# Design review of a minibinder against a DUF2750 domain-containing protein

The starting design was a helical minibinder of 86 residues that sat with its first and third helices against a DUF2750 domain-containing protein from Gammaproteobacteria. All structures and effects on binding described here were computed, and none was tested by experiment.

Target sequence: MATSNETRWELFVQEVAEHGLVWTIEKDGQFVTSNNRHGTKCFPWWSSRERVIAQINQVPAYTGYIQSGYEWRTFLDEWVPSLRQAKCLLGVNYSGKTNVGLDLPIDEVINAVKMARSNLG

Starting binder: MEEEKEREDAKDEFQSEYLFFKVRIRQIISSLPEPARERLQKAYKDVREKYRELKKMPNPSDKDLERLKKELQALIREAQKERKKQ

Co-folded model of the target and the binder:
Amino acid sequence: MATSNETRWELFVQEVAEHGLVWTIEKDGQFVTSNNRHGTKCFPWWSSRERVIAQINQVPAYTGYIQSGYEWRTFLDEWVPSLRQAKCLLGVNYSGKTNVGLDLPIDEVINAVKMARSNLG
Amino acid sequence: MEEEKEREDAKDEFQSEYLFFKVRIRQIISSLPEPARERLQKAYKDVREKYRELKKMPNPSDKDLERLKKELQALIREAQKERKKQ
């Protein structure tokens, strides 16, 4: 039924650490963001291709967008600087028809994935 | 006062869009072989300069923003088309 935020977070960290990929949606270089209740921009990321495709299929606002996957190193080196400059939070594993999920500071997500990746080695 | 805030918000939103566009276009261009890479890098530099000029404008019009946004979209489409040829 409803996925808890704890589950969304745990799967994000685990799956990104294991597979080294992180996903968002895009349409011709245009990306989708939302604002939290305080007006802070939230940029959505998913920890698997299947998760992002599920949201494209069930969220009307995502019609016409396609999944866009990035290696973790590319995310750190290329995306994070721009996300910081845009003052974004990361939306983690939004799910369901209401497209809800957890919005977290960039460093919290990065540090958790880095720790999980080191533990796998 | 409210009109000025609305124009500031529109400019700020466009700047965020440009920051994300920058990541995407650089990624695509870096994947291309010559001579396409050089040609598209030059086109990207031209767009980047237009963005820098727009940043200097305190109150860019909706027309100014939309014109540059269309250029960003066209550049991305051209770069994607070149990648498919490879």

On binder helix 1, F20 lay among the target's F31, F43, W79 and A86. Binder L19 and V23 rested along the target's helical stretch from E78 to A86, while binder R24 lay against target F31 and formed a salt bridge with target E26. On either side, binder E13 and S16 met target K41, and binder Q27 met target Y70. From helix 3, I76 touched the target loop at D28 and G29, and R77 paired with the charge of D28.

Each mutant was compared with the reference, meaning the best design up to that point. All edits were made in the binder.

1. K5E, early in helix 1, left predicted binding about the same, and the starting design remained the reference. Neither lysine nor glutamate kept up a contact with the target, which probably explains why the charge reversal was tolerated. Elsewhere, binder Q73 gained a hydrogen bond to target Q30 without evident benefit.

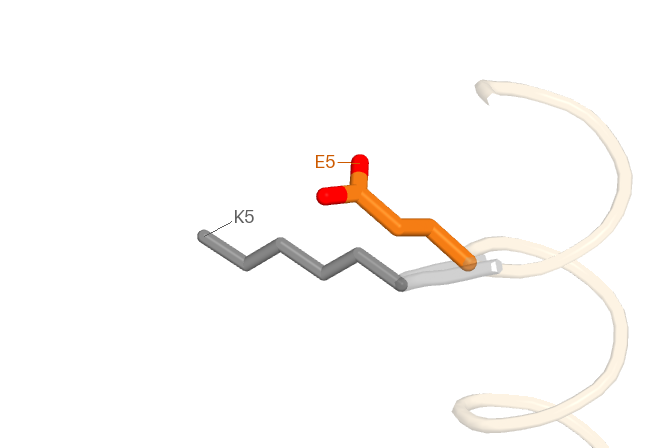
The K5E site, with the old side chain in gray and the new one in orange; target residues, blue in the close-ups, are too distant to appear here. Throughout, dashed lines are the polar contacts of just the one model drawn; the text follows the consensus of the predictions, so the two can differ.

2. R77K, on helix 3, was neither favored nor disfavored by the calculation and was not kept. Arginine had formed a salt bridge with target D28, whereas lysine only grazed that residue. A steady ion pair here seemed dispensable, at least while the positive charge remained.

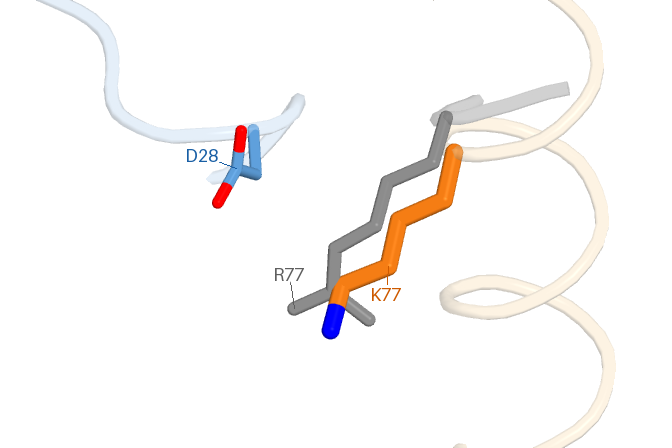
R77K shown beside target D28.

3. R24D, on helix 1, was predicted to diminish binding greatly and was discarded. Arginine had lain against target E26 and F31 and paired with the charge of E26. The mutant could not be placed reliably, so its contacts were unknown, but a short acidic side chain would plausibly repel E26 and cover the F31 ring poorly.

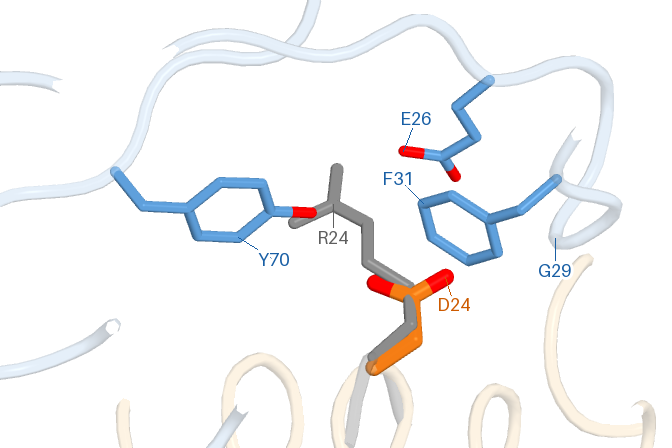
R24D with target E26, G29, F31 and Y70.

4. The helix 1 mutant V23W was predicted to bind far more weakly, so valine stayed. Valine had fitted against E78 and W79 on the target helix, and no dependable binding arrangement emerged with tryptophan. The indole was probably too bulky for the space between the helices.

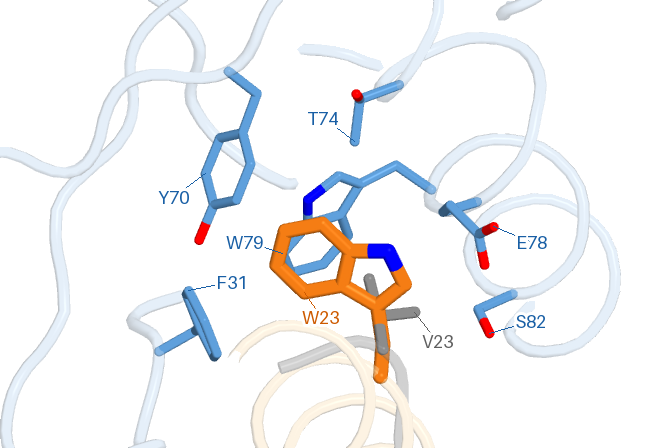
V23W laid onto the earlier design's pose, near target F31, Y70, E78, W79 and S82.

5. L19R, on helix 1, was strongly disfavored by the calculation and was dropped. Leucine had rested on target Q85 and A86, with a backbone hydrogen bond to target S82. Arginine lay along S82 and Q85 and hydrogen-bonded to Q85, but lost A86 and the backbone bond. Although binder F20 gained contact with target S82 and L83, a long charged chain appeared to be a poor substitute for compact nonpolar packing.

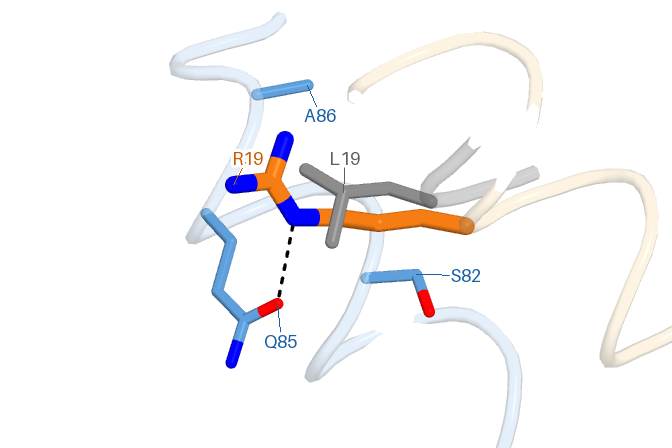
L19R against target S82, Q85 and A86.

6. With I76S, on helix 3, predicted binding was essentially unchanged, and the reference stood. Isoleucine had touched target D28 and G29, while serine reached only D28. Binder F20 picked up target L83 and binder Q73 hydrogen-bonded to target Q30, which may have offset the loss.

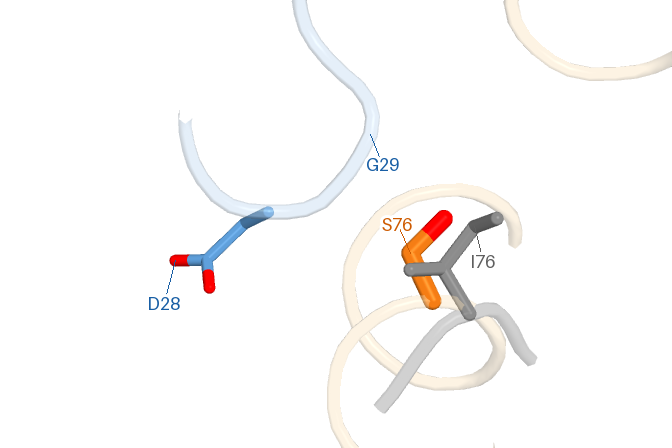
I76S next to target D28 and G29.

7. I76V, at the same position, was predicted to boost binding, and this mutant became the reference. Valine kept the contacts with target D28 and G29, and binder Q73 now also settled against D28. One reading is that the slightly smaller side chain let helix 3 fit the loop better while still reaching G29, as serine had not.

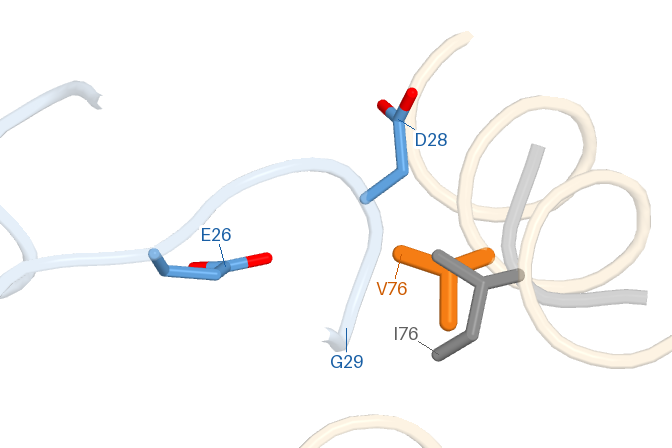
I76V with target E26, D28 and G29.

8. Q73S, on helix 3, made no appreciable difference to predicted binding and was not carried forward. Glutamine had lain against target D28 and Q30, and serine instead hydrogen-bonded to Q30. Binder L19 also lost its backbone hydrogen bond to target S82. These changes were apparently minor or canceled out.

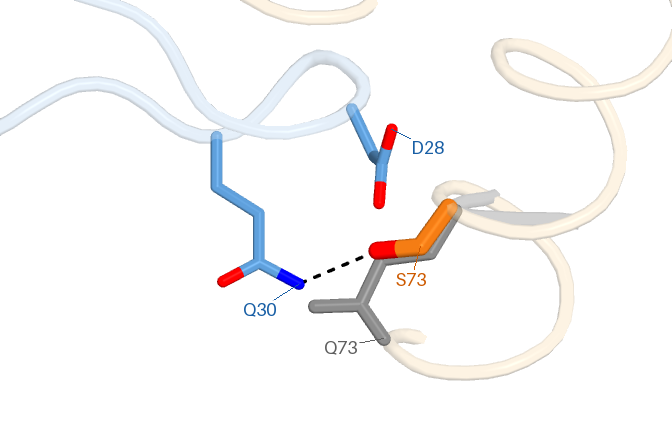
Q73S beside target D28 and Q30.

9. The helix 1 mutant R24K was predicted to bind about as tightly as the reference, which was retained. Lysine reproduced arginine's packing against target E26 and F31 and its salt bridge to E26, so the two long basic side chains seemed interchangeable. It added a hydrogen bond to target S68, while binder Q73 lost touch with target D28.

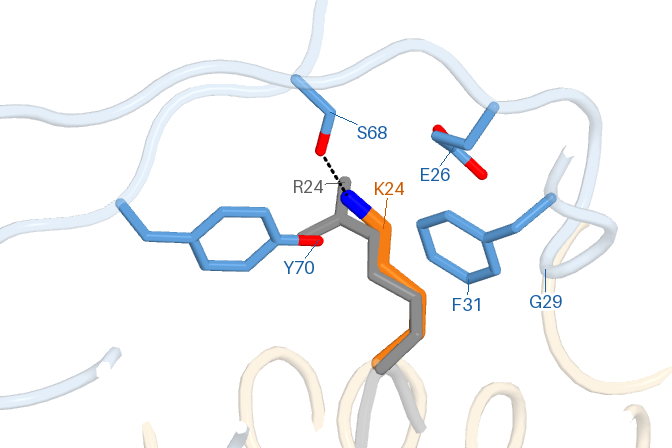
R24K among target E26, G29, F31, S68 and Y70.

10. Q80Y, on helix 3, was predicted to diminish binding sharply and was set aside. Tyrosine kept glutamine's hydrogen bond to target E26, pressed against target D28 and G29, and hydrogen-bonded to the G29 backbone. However, binder Q73 came away from target D28 and Q30, and binder V76 from G29. The ring may have gained its contacts by displacing its neighbors from the loop.

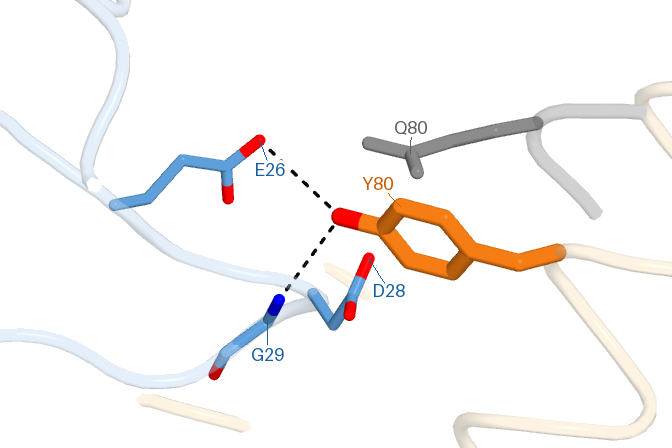
Q80Y with target E26, D28 and G29.

11. The calculation was indifferent to L19I on helix 1, so leucine stayed. Isoleucine lay against target S82, Q85 and A86, preserving nonpolar cover of that helix without the backbone hydrogen bond. Binder R24 and Q27 gained hydrogen bonds to target Y70 and E78, respectively, while binder Q73 lost its packing against target Q30.

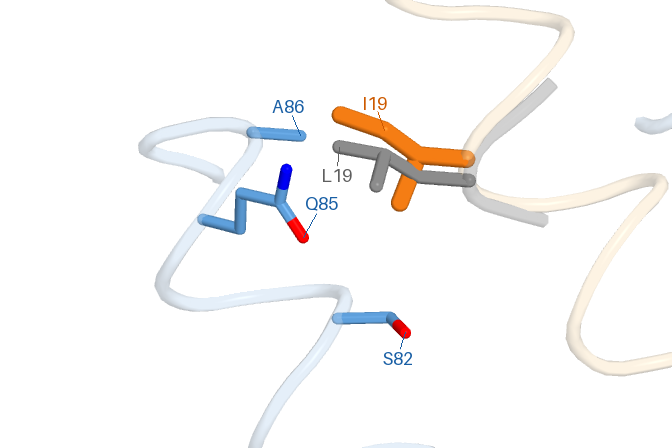
L19I against target S82, Q85 and A86.

12. Q80A, on helix 3, had little effect on predicted binding and was not adopted. Alanine gave up the hydrogen bond to target E26 and made no lasting contact in its place. Taken with Q80Y, this suggested that the position tolerated a lost contact much better than added bulk.

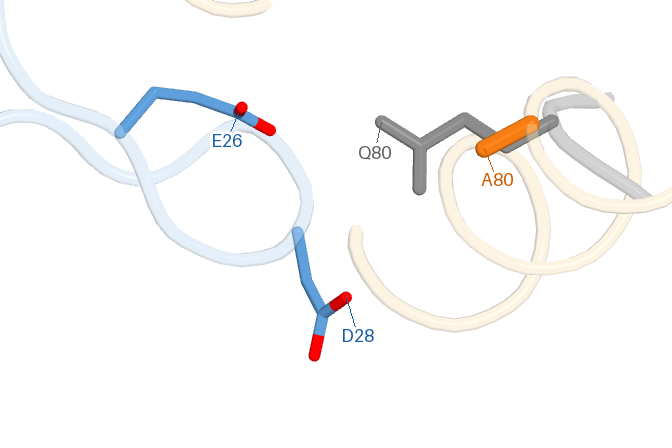
Q80A near target E26 and D28.

13. With F21Q, on helix 1, the binder was predicted to bind much more weakly, and phenylalanine was retained. The ring had only brushed target G29, whereas glutamine lay against it and hydrogen-bonded to its backbone. Binder R26 gained a salt bridge to target E78, but binder Q73 and V76 both lost target D28, and Q73 also lost target Q30. F21 may have helped hold helix 3 in place, since its own slight contact did not explain the result.

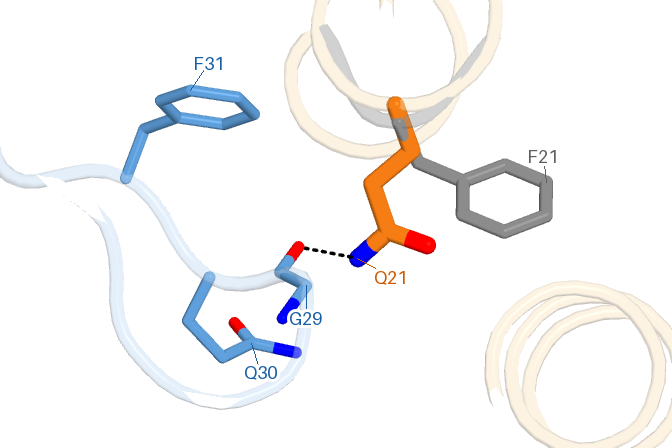
F21Q beside target G29, Q30 and F31.

14. F20L, on helix 1, was heavily disfavored by the calculation and went no further. In the reference, phenylalanine occupied a pocket lined by target F31, F43, W79, L83, A86 and C88. With leucine, the binder's placement was uncertain. Hydrophobicity alone seemed insufficient, perhaps because the pocket's aromatic walls suited a larger, flat ring.

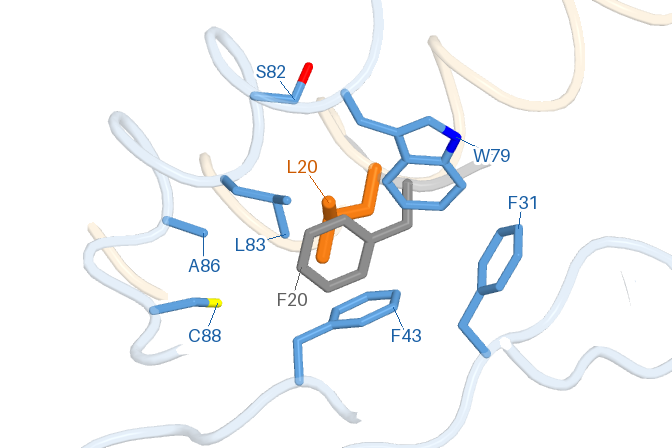
F20L among target F31, F43, W79, L83, A86 and C88.

15. Q27W, on helix 1, left predicted binding level with the reference and was not kept. Tryptophan rested on target Y70 as glutamine had, and binder R24 gained hydrogen bonds to target S68 and Y70. There appeared to be room for a large ring here, though it brought no net advantage.

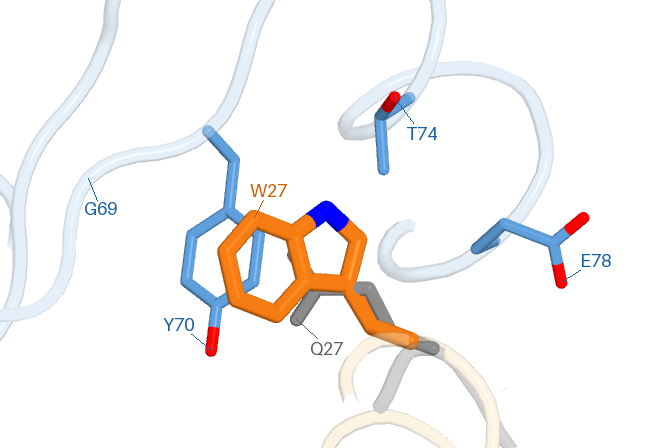
Q27W with target G69, Y70, T74 and E78.

16. K69M, on helix 3, was predicted to diminish binding, so lysine stayed. Lysine had made only glancing contact with target Q30, and methionine packed against it. The contacts did not explain the decline, though losing a positive charge near a polar, acidic loop may have contributed.

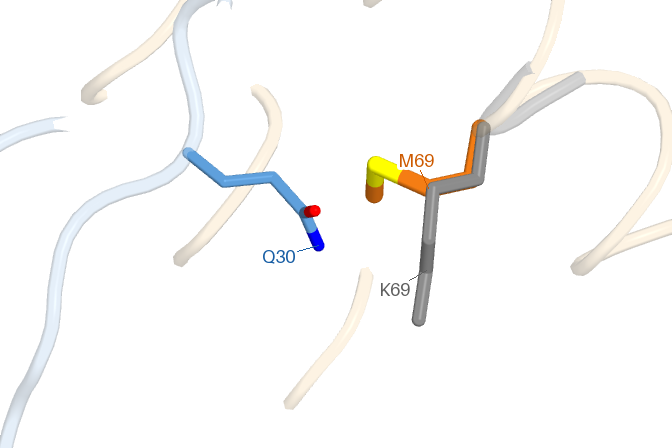
K69M next to target Q30.

17. The helix 1 mutant F20Y was predicted to bind far more weakly and was discarded. Tyrosine still met target F31, F43, W79 and A86, but no longer L83 or C88. Binder L19 lost target A86 and its backbone hydrogen bond to target S82, although binder S16 gained a hydrogen bond to target K41. The hydroxyl probably fitted poorly in the nonpolar pocket and shifted the helix.

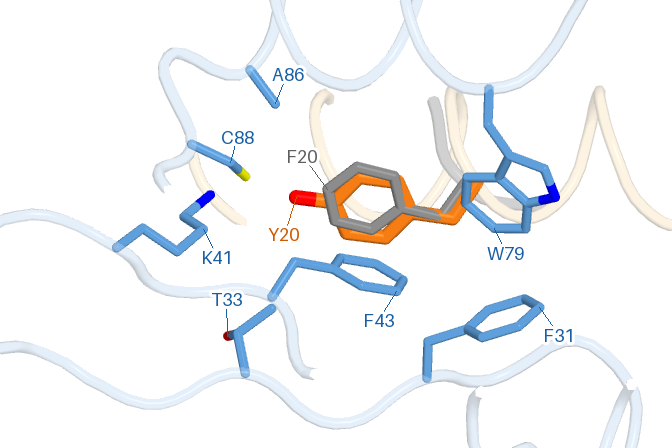
F20Y among target F31, K41, F43, W79, A86 and C88.

18. With R24L, on helix 1, the binder was predicted to bind more tightly, and it became the reference. Leucine gave up the salt bridge but kept the packing against target E26 and F31. Binder Q27 gained a hydrogen bond to the backbone of target G69. Binder L19 exchanged its backbone bond to target S82 for packing there and lost target A86. Alongside R24K and R24D, this suggested that hydrocarbon cover for F31 mattered more than a positive charge.

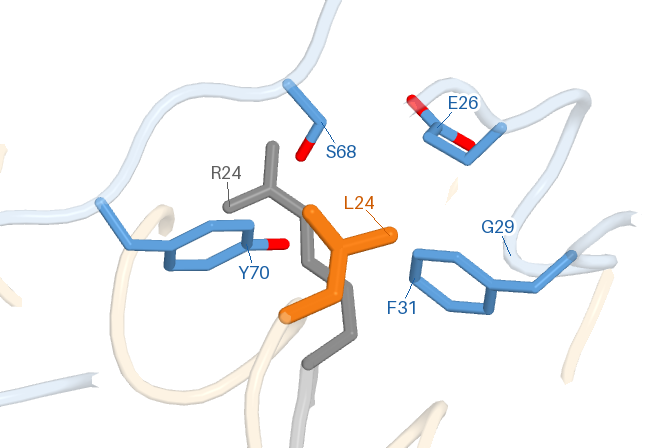
R24L with target E26, G29, F31, S68 and Y70.

The best design overall carried I76V and R24L. It was predicted to bind more tightly than the starting design, and its interface was modeled with confidence.

Final binder: MEEEKEREDAKDEFQSEYLFFKVLIRQIISSLPEPARERLQKAYKDVREKYRELKKMPNPSDKDLERLKKELQALVREAQKERKKQ

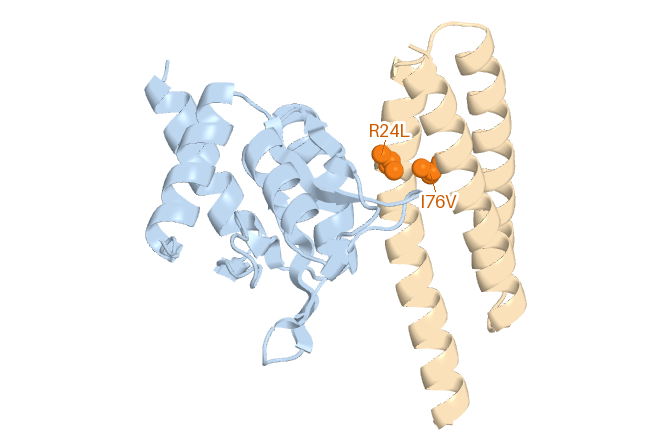
The whole final complex, with the target in pale blue, the binder in pale orange and the side chains changed by R24L and I76V as orange spheres.

For this target, the predictions favored a closely fitted nonpolar face on binder helix 1. Its center was phenylalanine at position 20, in the pocket around target F31, F43 and W79, where neither leucine nor tyrosine could substitute. Around it they favored leucine or isoleucine at binder position 19, a small side chain such as valine at 23, and leucine at 24 against target F31. They also favored keeping binder F21 despite its scant contact. The salt bridge from binder E13 to target K41 was present in both the starting and final designs, but no edit probed it.

Binder helix 3, facing the target loop from D28 to Q30, was more tolerant. The calculation preferred valine at 76 and lysine over methionine at 69, and it accepted serine at 73, lysine at 77 and alanine at 80. Across the binder, it argued against bulky rings at 23 and 80, an acidic residue at 24, arginine at 19 and glutamine at 21. Extra hydrogen bonds were a poor guide to predicted binding, especially when they came at the expense of existing packing.